Client: The target is an acetyltransferase from Actinomycetes, possibly just one domain of it: MADELSGIRILRRRLEEMDAVMLYRLLWMRSRVFNGEQHATDDDLDGRDLEPSSSLMWAQRDGLPIASLRLLDEDGTTVIGRLVTEPEYRGRGIAGALLRDVLDVTEGPLVLHAQAHLADWYARFGFIVDGPEFMEAGIPHVPMRMTR

My starting design is a 93-residue minibinder: DEDEEVSQEEFNEMMNELAEIGNPEELLKKLAKLLKKVNNKQKKIMLKYVIVILVARGGEKYPEKILKFAELFNKFDFDDFDENEEALISLFQ

Computed backbone of the complex, before any changes:
């Protein structure tokens, strides 16, 4: 197999700056994984994509998105959400590369709601459980934080 | 006039109205009415948000039409907005 990260570019754009075809492709991928595969009961649209601080960070190969996440800012705290990877690209370190790029380009504390089965994965990057498990969109989650 | 912005609060209400519509034909009919009330800057934001709504509500059913909408938006000349607006809105009619 080719190098698993070879030919992969990581980009970040605010929604208003983003090319509309790429916006479509990112959101289509996000919706297919979140609602279609994971059976989340809430709409992928939570209204927060339009916040002034909102951006999508994504990995692409040959001009097509293969993984993405959303960044929001809450008073200096980075909120990470909507981390998705195309099924055929999982297990190759791509989601981890996205997450490390978030750490490189942001400052201050970070928070996220991890699906409960991924909490150990996030812990490997330095996130610490920050509260009790709860249900979100029909899926068990745990709040996690990294203070820097 | 077309250069005058509606308030942010009023604009947010319009965007929420659009977000509640599940049927693409009804969405685009409502969009056509709302676009007449906002300036070109707000039209750009509203049209791009409609892509978000269409993906969430119609992505499995109308993927090619939504892609076409996004392609037309990318080629959109807001100096000739009325002609370009009609092309976007008619994709689902």
């Amino acid at each position: 197999m080719a190098d698993e990260l070879s030919g992969i570019r990581i980009l970040r754009r605010r929604l208003e700056e983003m090319d509309a075809v790429m916006l479509y492709r990112l959101l289509w991928m996000r919706s297919r994984v979140f609602n279609g595969e994971q059976h989340a009961t809430d709409d992928d649209l939570d209204g927060r994509d339009l916040e002034p601080s909102s951006s999508l960070m994504w990995a692409q190969r040959d001009g097509l998105p293969i993984a993405s996440l959303r960044l929001l800012d809450e008073d200096g705290t980075t909120v990470i959400g909507r981390l998705v990877t195309e099924p055929e690209y999982r297990g190759r370190g791509i989601a981890g590369a996205l997450l490390r790029d978030v750490l490189d380009v942001t400052e201050g504390p970070l928070v996220l709601h991890a699906q409960a089965h991924l909490a150990d994965w996030y812990a490997r990057f330095g996130f610490i459980v920050d509260g009790p498990e709860f249900m979100e969109a029909g899926i068990p989650h745990v709040p996690m934080r990294m203070t820097r | 006039d077309e250069d005058e912005e509606v308030s942010q609060e009023e604009f947010n209400e319009m965007m929420n109205e659009l977000a509640e519509i599940g049927n693409p034909e009804e969405l685009l009919k409502k969009l056509a009415k709302l676009l007449k009330k906002v300036n070109n800057k707000q039209k750009k934001i509203m049209l791009k948000y409609v892509i978000v709504i269409l993906v969430a509500r119609g992505g499995e059913k109308y993927p090619e039409k939504i892609l076409k909408f996004a392609e037309l938006f990318n080629k959109f000349d807001f100096d000739d907005f009325d002609e370009n607006e009609e092309a976007l809105i008619s994709l689902f009619q």

Where does it sit?

Consultant: All structures and effects on binding here are computed predictions, not laboratory measurements. Binder helices 3 and 4 cover a largely hydrophobic patch: target A20, V21, L23, Y24, L27 and W28. Helix 3 also reaches target L45 and L50.

Client: What do I66M and A70F do?

Consultant: This mutant is predicted to bind much more weakly. In helix 4, I66 lies against target Y24, and A70 against target A20 and V21. The mutant has no reliable placement; phenylalanine may be too bulky for the alanine's space.

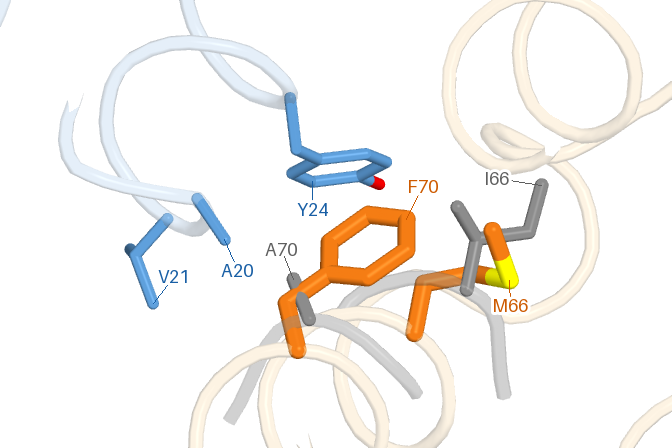
A70F and I66M beside target A20, V21 and Y24, with old side chains gray, new ones orange and target residues blue. Throughout, dashed lines are the polar contacts of just the one model drawn; the text counts only contacts that most of the models share.

Client: And V52P, A70I and F73E?

Consultant: They are predicted to be severely damaging. V52 in helix 3 meets target L27 and L45, while A70 and F73 share target A20. No convincing complex remains. Proline could distort the helix, and glutamate puts charge against a nonpolar surface.

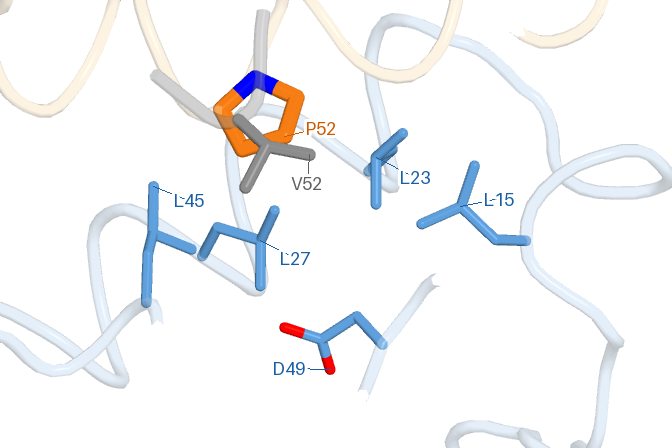
V52P with target L23, L27 and L45.

Client: What about K48H, Y49R and A70L?

Consultant: Much weaker binding is predicted. In helix 3, K48 hydrogen-bonds to the backbone of target E16 and M18; histidine bonds to that of target L15 instead. R49, like the tyrosine, touches target L50, and L70 adds target Y24. However, binder V52, A56 and F73 lose contacts, suggesting a shifted fit.

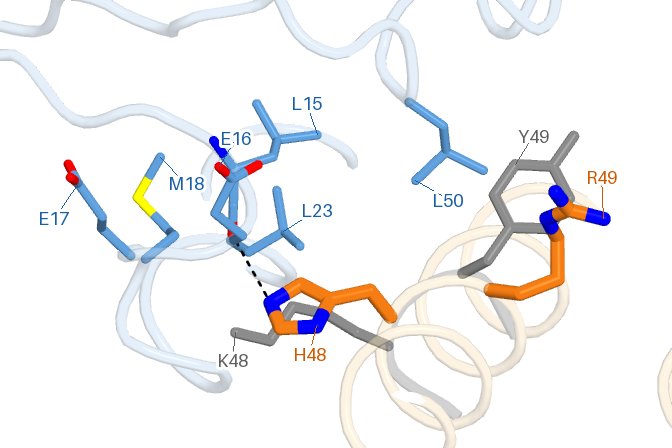
K48H and Y49R near target L15, E16, M18 and L50.

Client: How do I53L, A56V and A70L fare?

Consultant: The combination is predicted to be very damaging. In helix 3, I53 grazes target L45 and A56 rests on it. The binder's position becomes uncertain, perhaps because enlarging both alanines holds the helices off the surface.

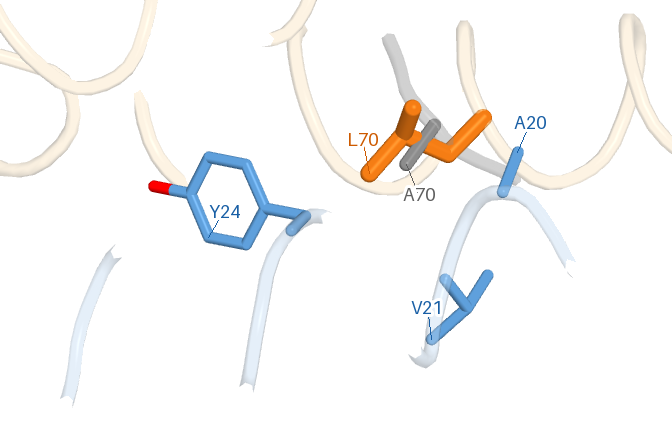
A70L against target A20, V21 and Y24.

Client: Suppose I make Y49W and L67A?

Consultant: That mutant is predicted to bind far more weakly, with no dependable docking. Tryptophan adds bulk by target L50, while alanine removes most of the helix 4 side chain covering target V21 and Y24. Either could be responsible.

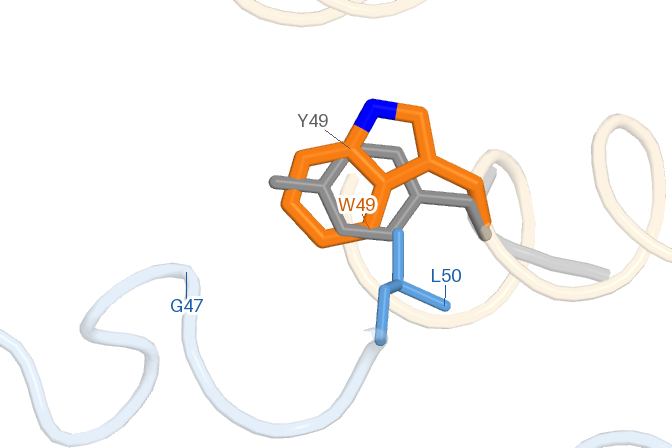
Y49W near target G47 and L50.

Client: What happens with N12M and A19K?

Consultant: The pair is predicted to bind more tightly and becomes the running best. Neither helix 1 position had a steady contact. Now M12 touches target L50 and K19 lies against target L45, presumably using its hydrocarbon stem. Recruiting another helix probably buries more of these leucines.

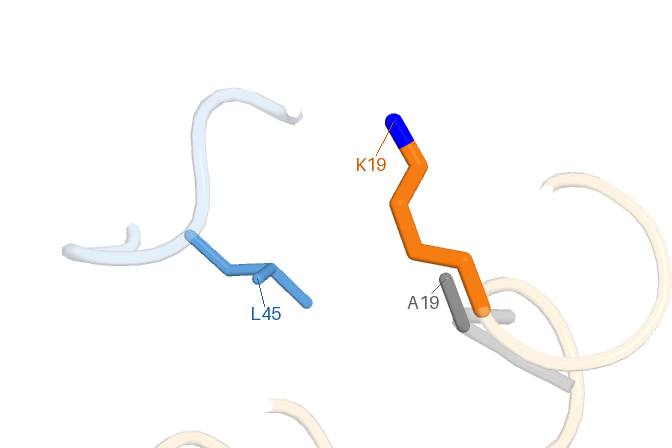
A19K beside target L45.

Client: From there, R57P and N74I?

Consultant: They are predicted to be highly damaging, leaving no trustworthy pose. In the starting design, R57 in helix 3 forms a salt bridge with target D43. N74 in helix 4 hydrogen-bonds to target D19 and the target A20 backbone. Neither replacement side chain can make those bonds.

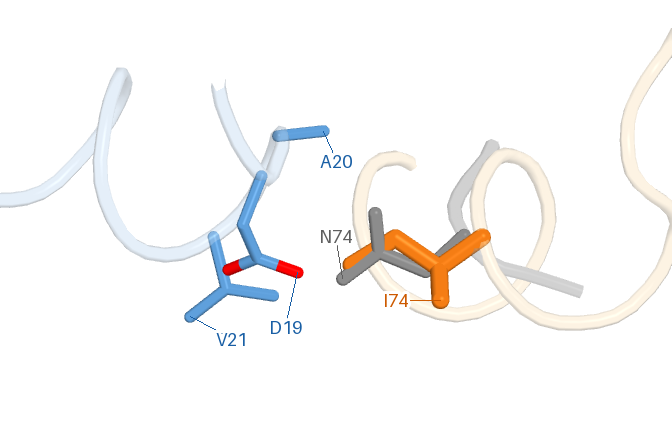
N74I with target D19, A20 and V21.

Client: What of G59N and A70E?

Consultant: Predicted binding is far weaker, and the arrangement is unresolved. G59 in helix 3 only brushes target W28. Glutamate at 70 would press a charge against target A20 and V21, a plausible cost, though the asparagine may contribute.

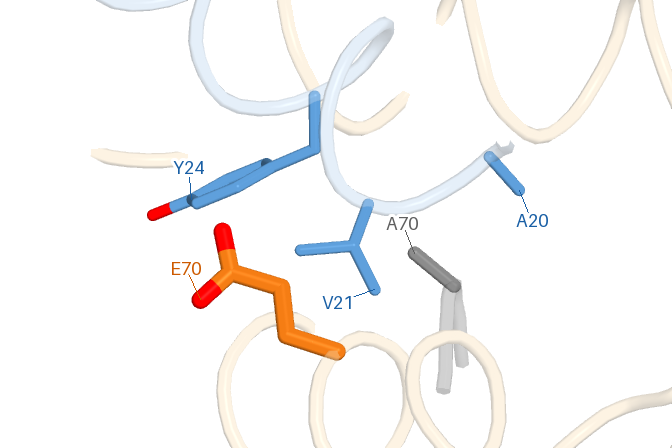
A70E, laid onto the earlier design's pose, by target A20, V21 and Y24.

Client: And Y49A with L67W?

Consultant: This mutant is predicted to bind much more weakly. W67 keeps the leucine's partners and adds target R25, but A49 keeps only target L50, giving up target L45. Binder M12 and K19 lose their contacts, and V55 leaves target W28. The larger ring apparently does not compensate.

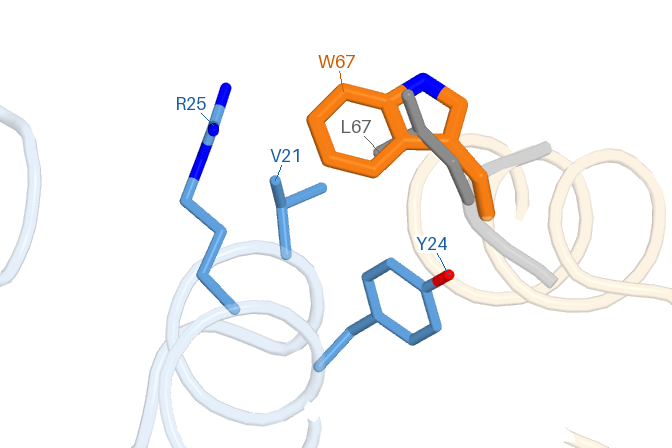
L67W with target V21, Y24 and R25.

Client: How about K48Y and I51F?

Consultant: Together they are predicted to be severely damaging. In the running best, K48 bonds to the backbone of target L15, E16 and M18, while I51 in helix 3 meets target Y24. No clear binding mode survives; two aromatic rings may overcrowd this face.

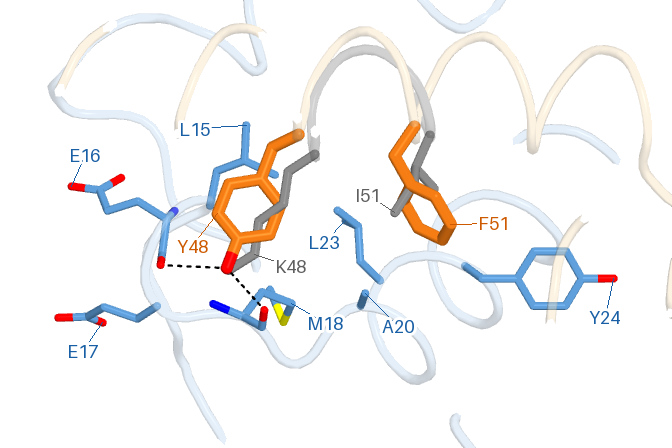
K48Y and I51F near target L15, E16, M18 and Y24.

Client: What about K19V, K48V and A70I?

Consultant: Far weaker binding is predicted, without a credible placement. Valines may fall short of target L45 and L15, which the respective lysines touch, and isoleucine may crowd target A20 and V21. Their effects cannot be separated.

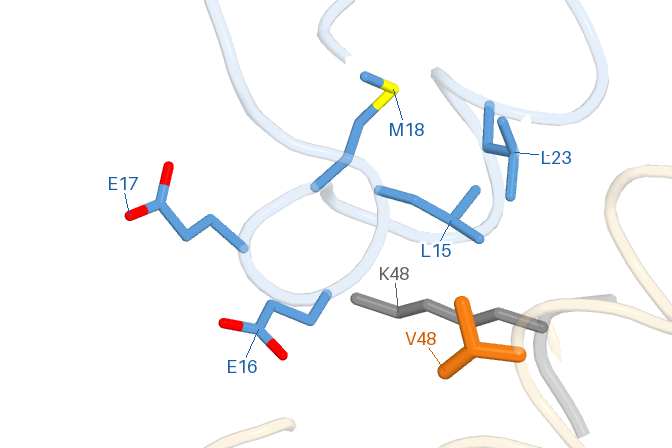
K48V, laid onto the earlier design's pose, near target L15, E16 and M18.

Client: And Y49L with V52E?

Consultant: These are predicted to be advantageous, and both join the running best. L49 keeps target L50 but releases target L45. E52 retains the valine's contact with target L27 and reaches target L45 and D49. Yet it sits near that aspartate's like charge, and helix 1 loses contacts, so the contacts do not readily explain the gain.

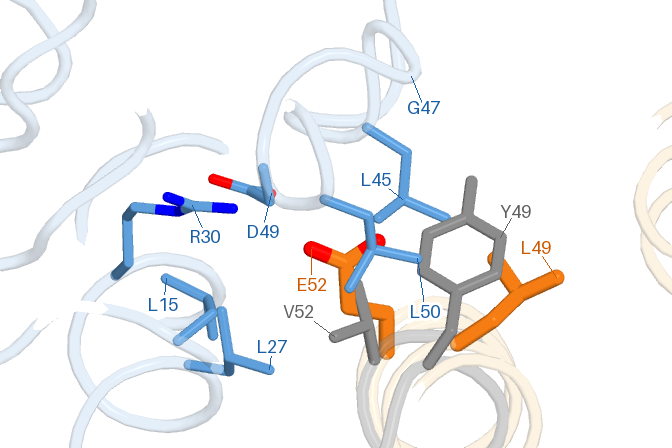
V52E and Y49L among target L27, L45, D49 and L50.

Client: What do F11L, M15F and F73V do?

Consultant: This mutant is predicted to bind more tightly, making it the running best. In helix 1, L11 gains a steady contact with target L50. Binder F15 covers target L45 and G47, whereas methionine only skimmed target L50. Binder M12 re-engages, Q8 hydrogen-bonds to the target L50 backbone, and V73 preserves the contact with target A20. Better seating of helix 1 is the likely reason.

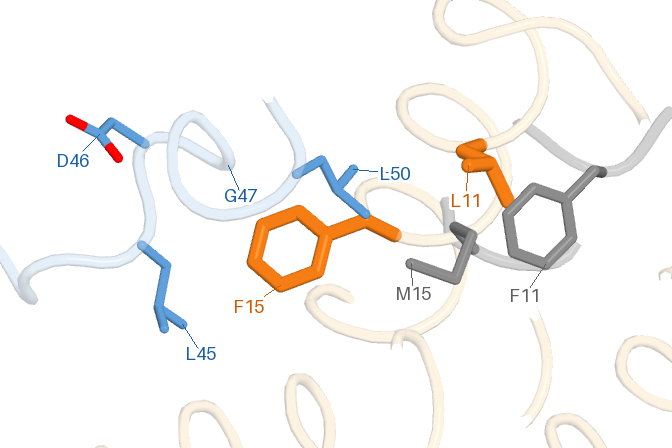
M15F and F11L by target L45, G47 and L50.

Client: What about L11V, L49E and E52R?

Consultant: They are predicted to bind more weakly. The shorter V11 loses target L50. Binder E49 keeps the leucine's contacts with target L15 and L50, but brings negative charge near target D49. R52 forms a salt bridge with that aspartate, yet approaches positively charged target R30. The bridge seems not to repay these costs.

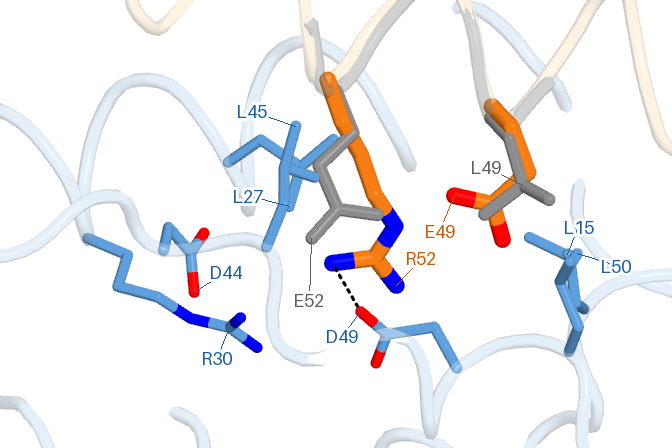
E52R and L49E among target L15, R30, D49 and L50.

Client: And I21A with K48L?

Consultant: These are predicted to be tolerated, with binding about unchanged, so the running best stays. Loop position 21 has no steady contact either way. L48 gives up the backbone hydrogen bonds, keeps target L15 and L23, and adds target A20. Nonpolar packing may substitute for those bonds.

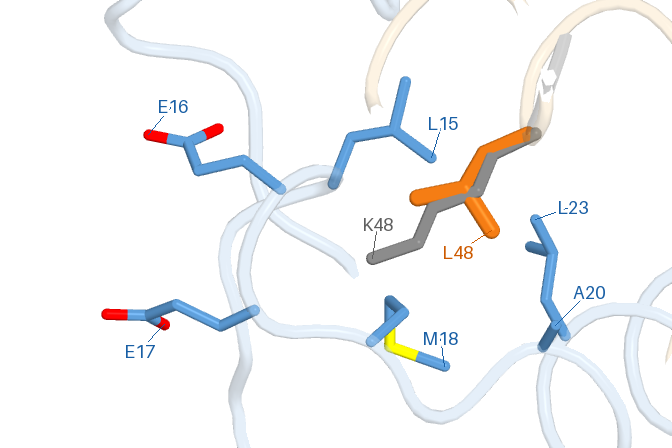
K48L near target L15, A20 and L23.

Client: Which design is best overall?

Consultant: The one carrying F11L, N12M, M15F, A19K, Y49L, V52E and F73V. It is predicted to bind far more tightly than the start, with a confidently modelled interface: DEDEEVSQEELMEMFNELKEIGNPEELLKKLAKLLKKVNNKQKKIMLKLVIEILVARGGEKYPEKILKFAELVNKFDFDDFDENEEALISLFQ

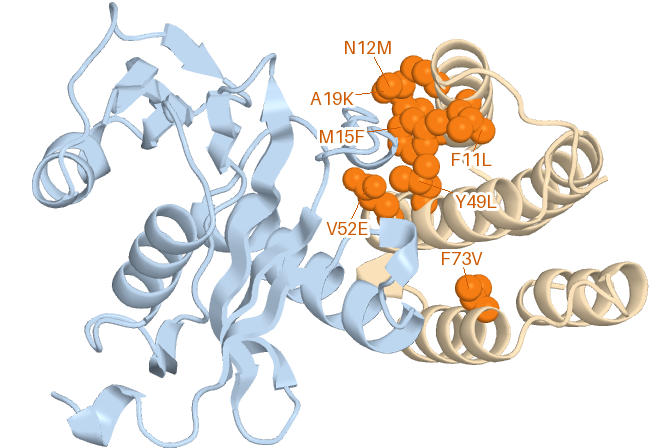
The final complex, target pale blue and binder pale orange, with side chains that differ from the start as orange spheres.

Client: So what does this target want?

Consultant: The predictions favor a nonpolar core: binder I51, V55, I66 and L67 around target Y24, and a small A70 against target A20 and V21. They also favor covering target L45, G47 and L50 from helix 1, with hydrophobic side chains at 11, 12 and 15 and lysine at 19.

On helix 3, the favored choices are lysine or leucine at 48, leucine at 49 and, less explicably, glutamate at 52. Nearby, binder N74 supplies hydrogen bonds from helix 4.

The predictions argue against bulk or charge at 70, prolines in helix 3, and new aromatic rings at 48, 51 or 67. Because the mutations always came in groups, these preferences are inferences rather than isolated effects.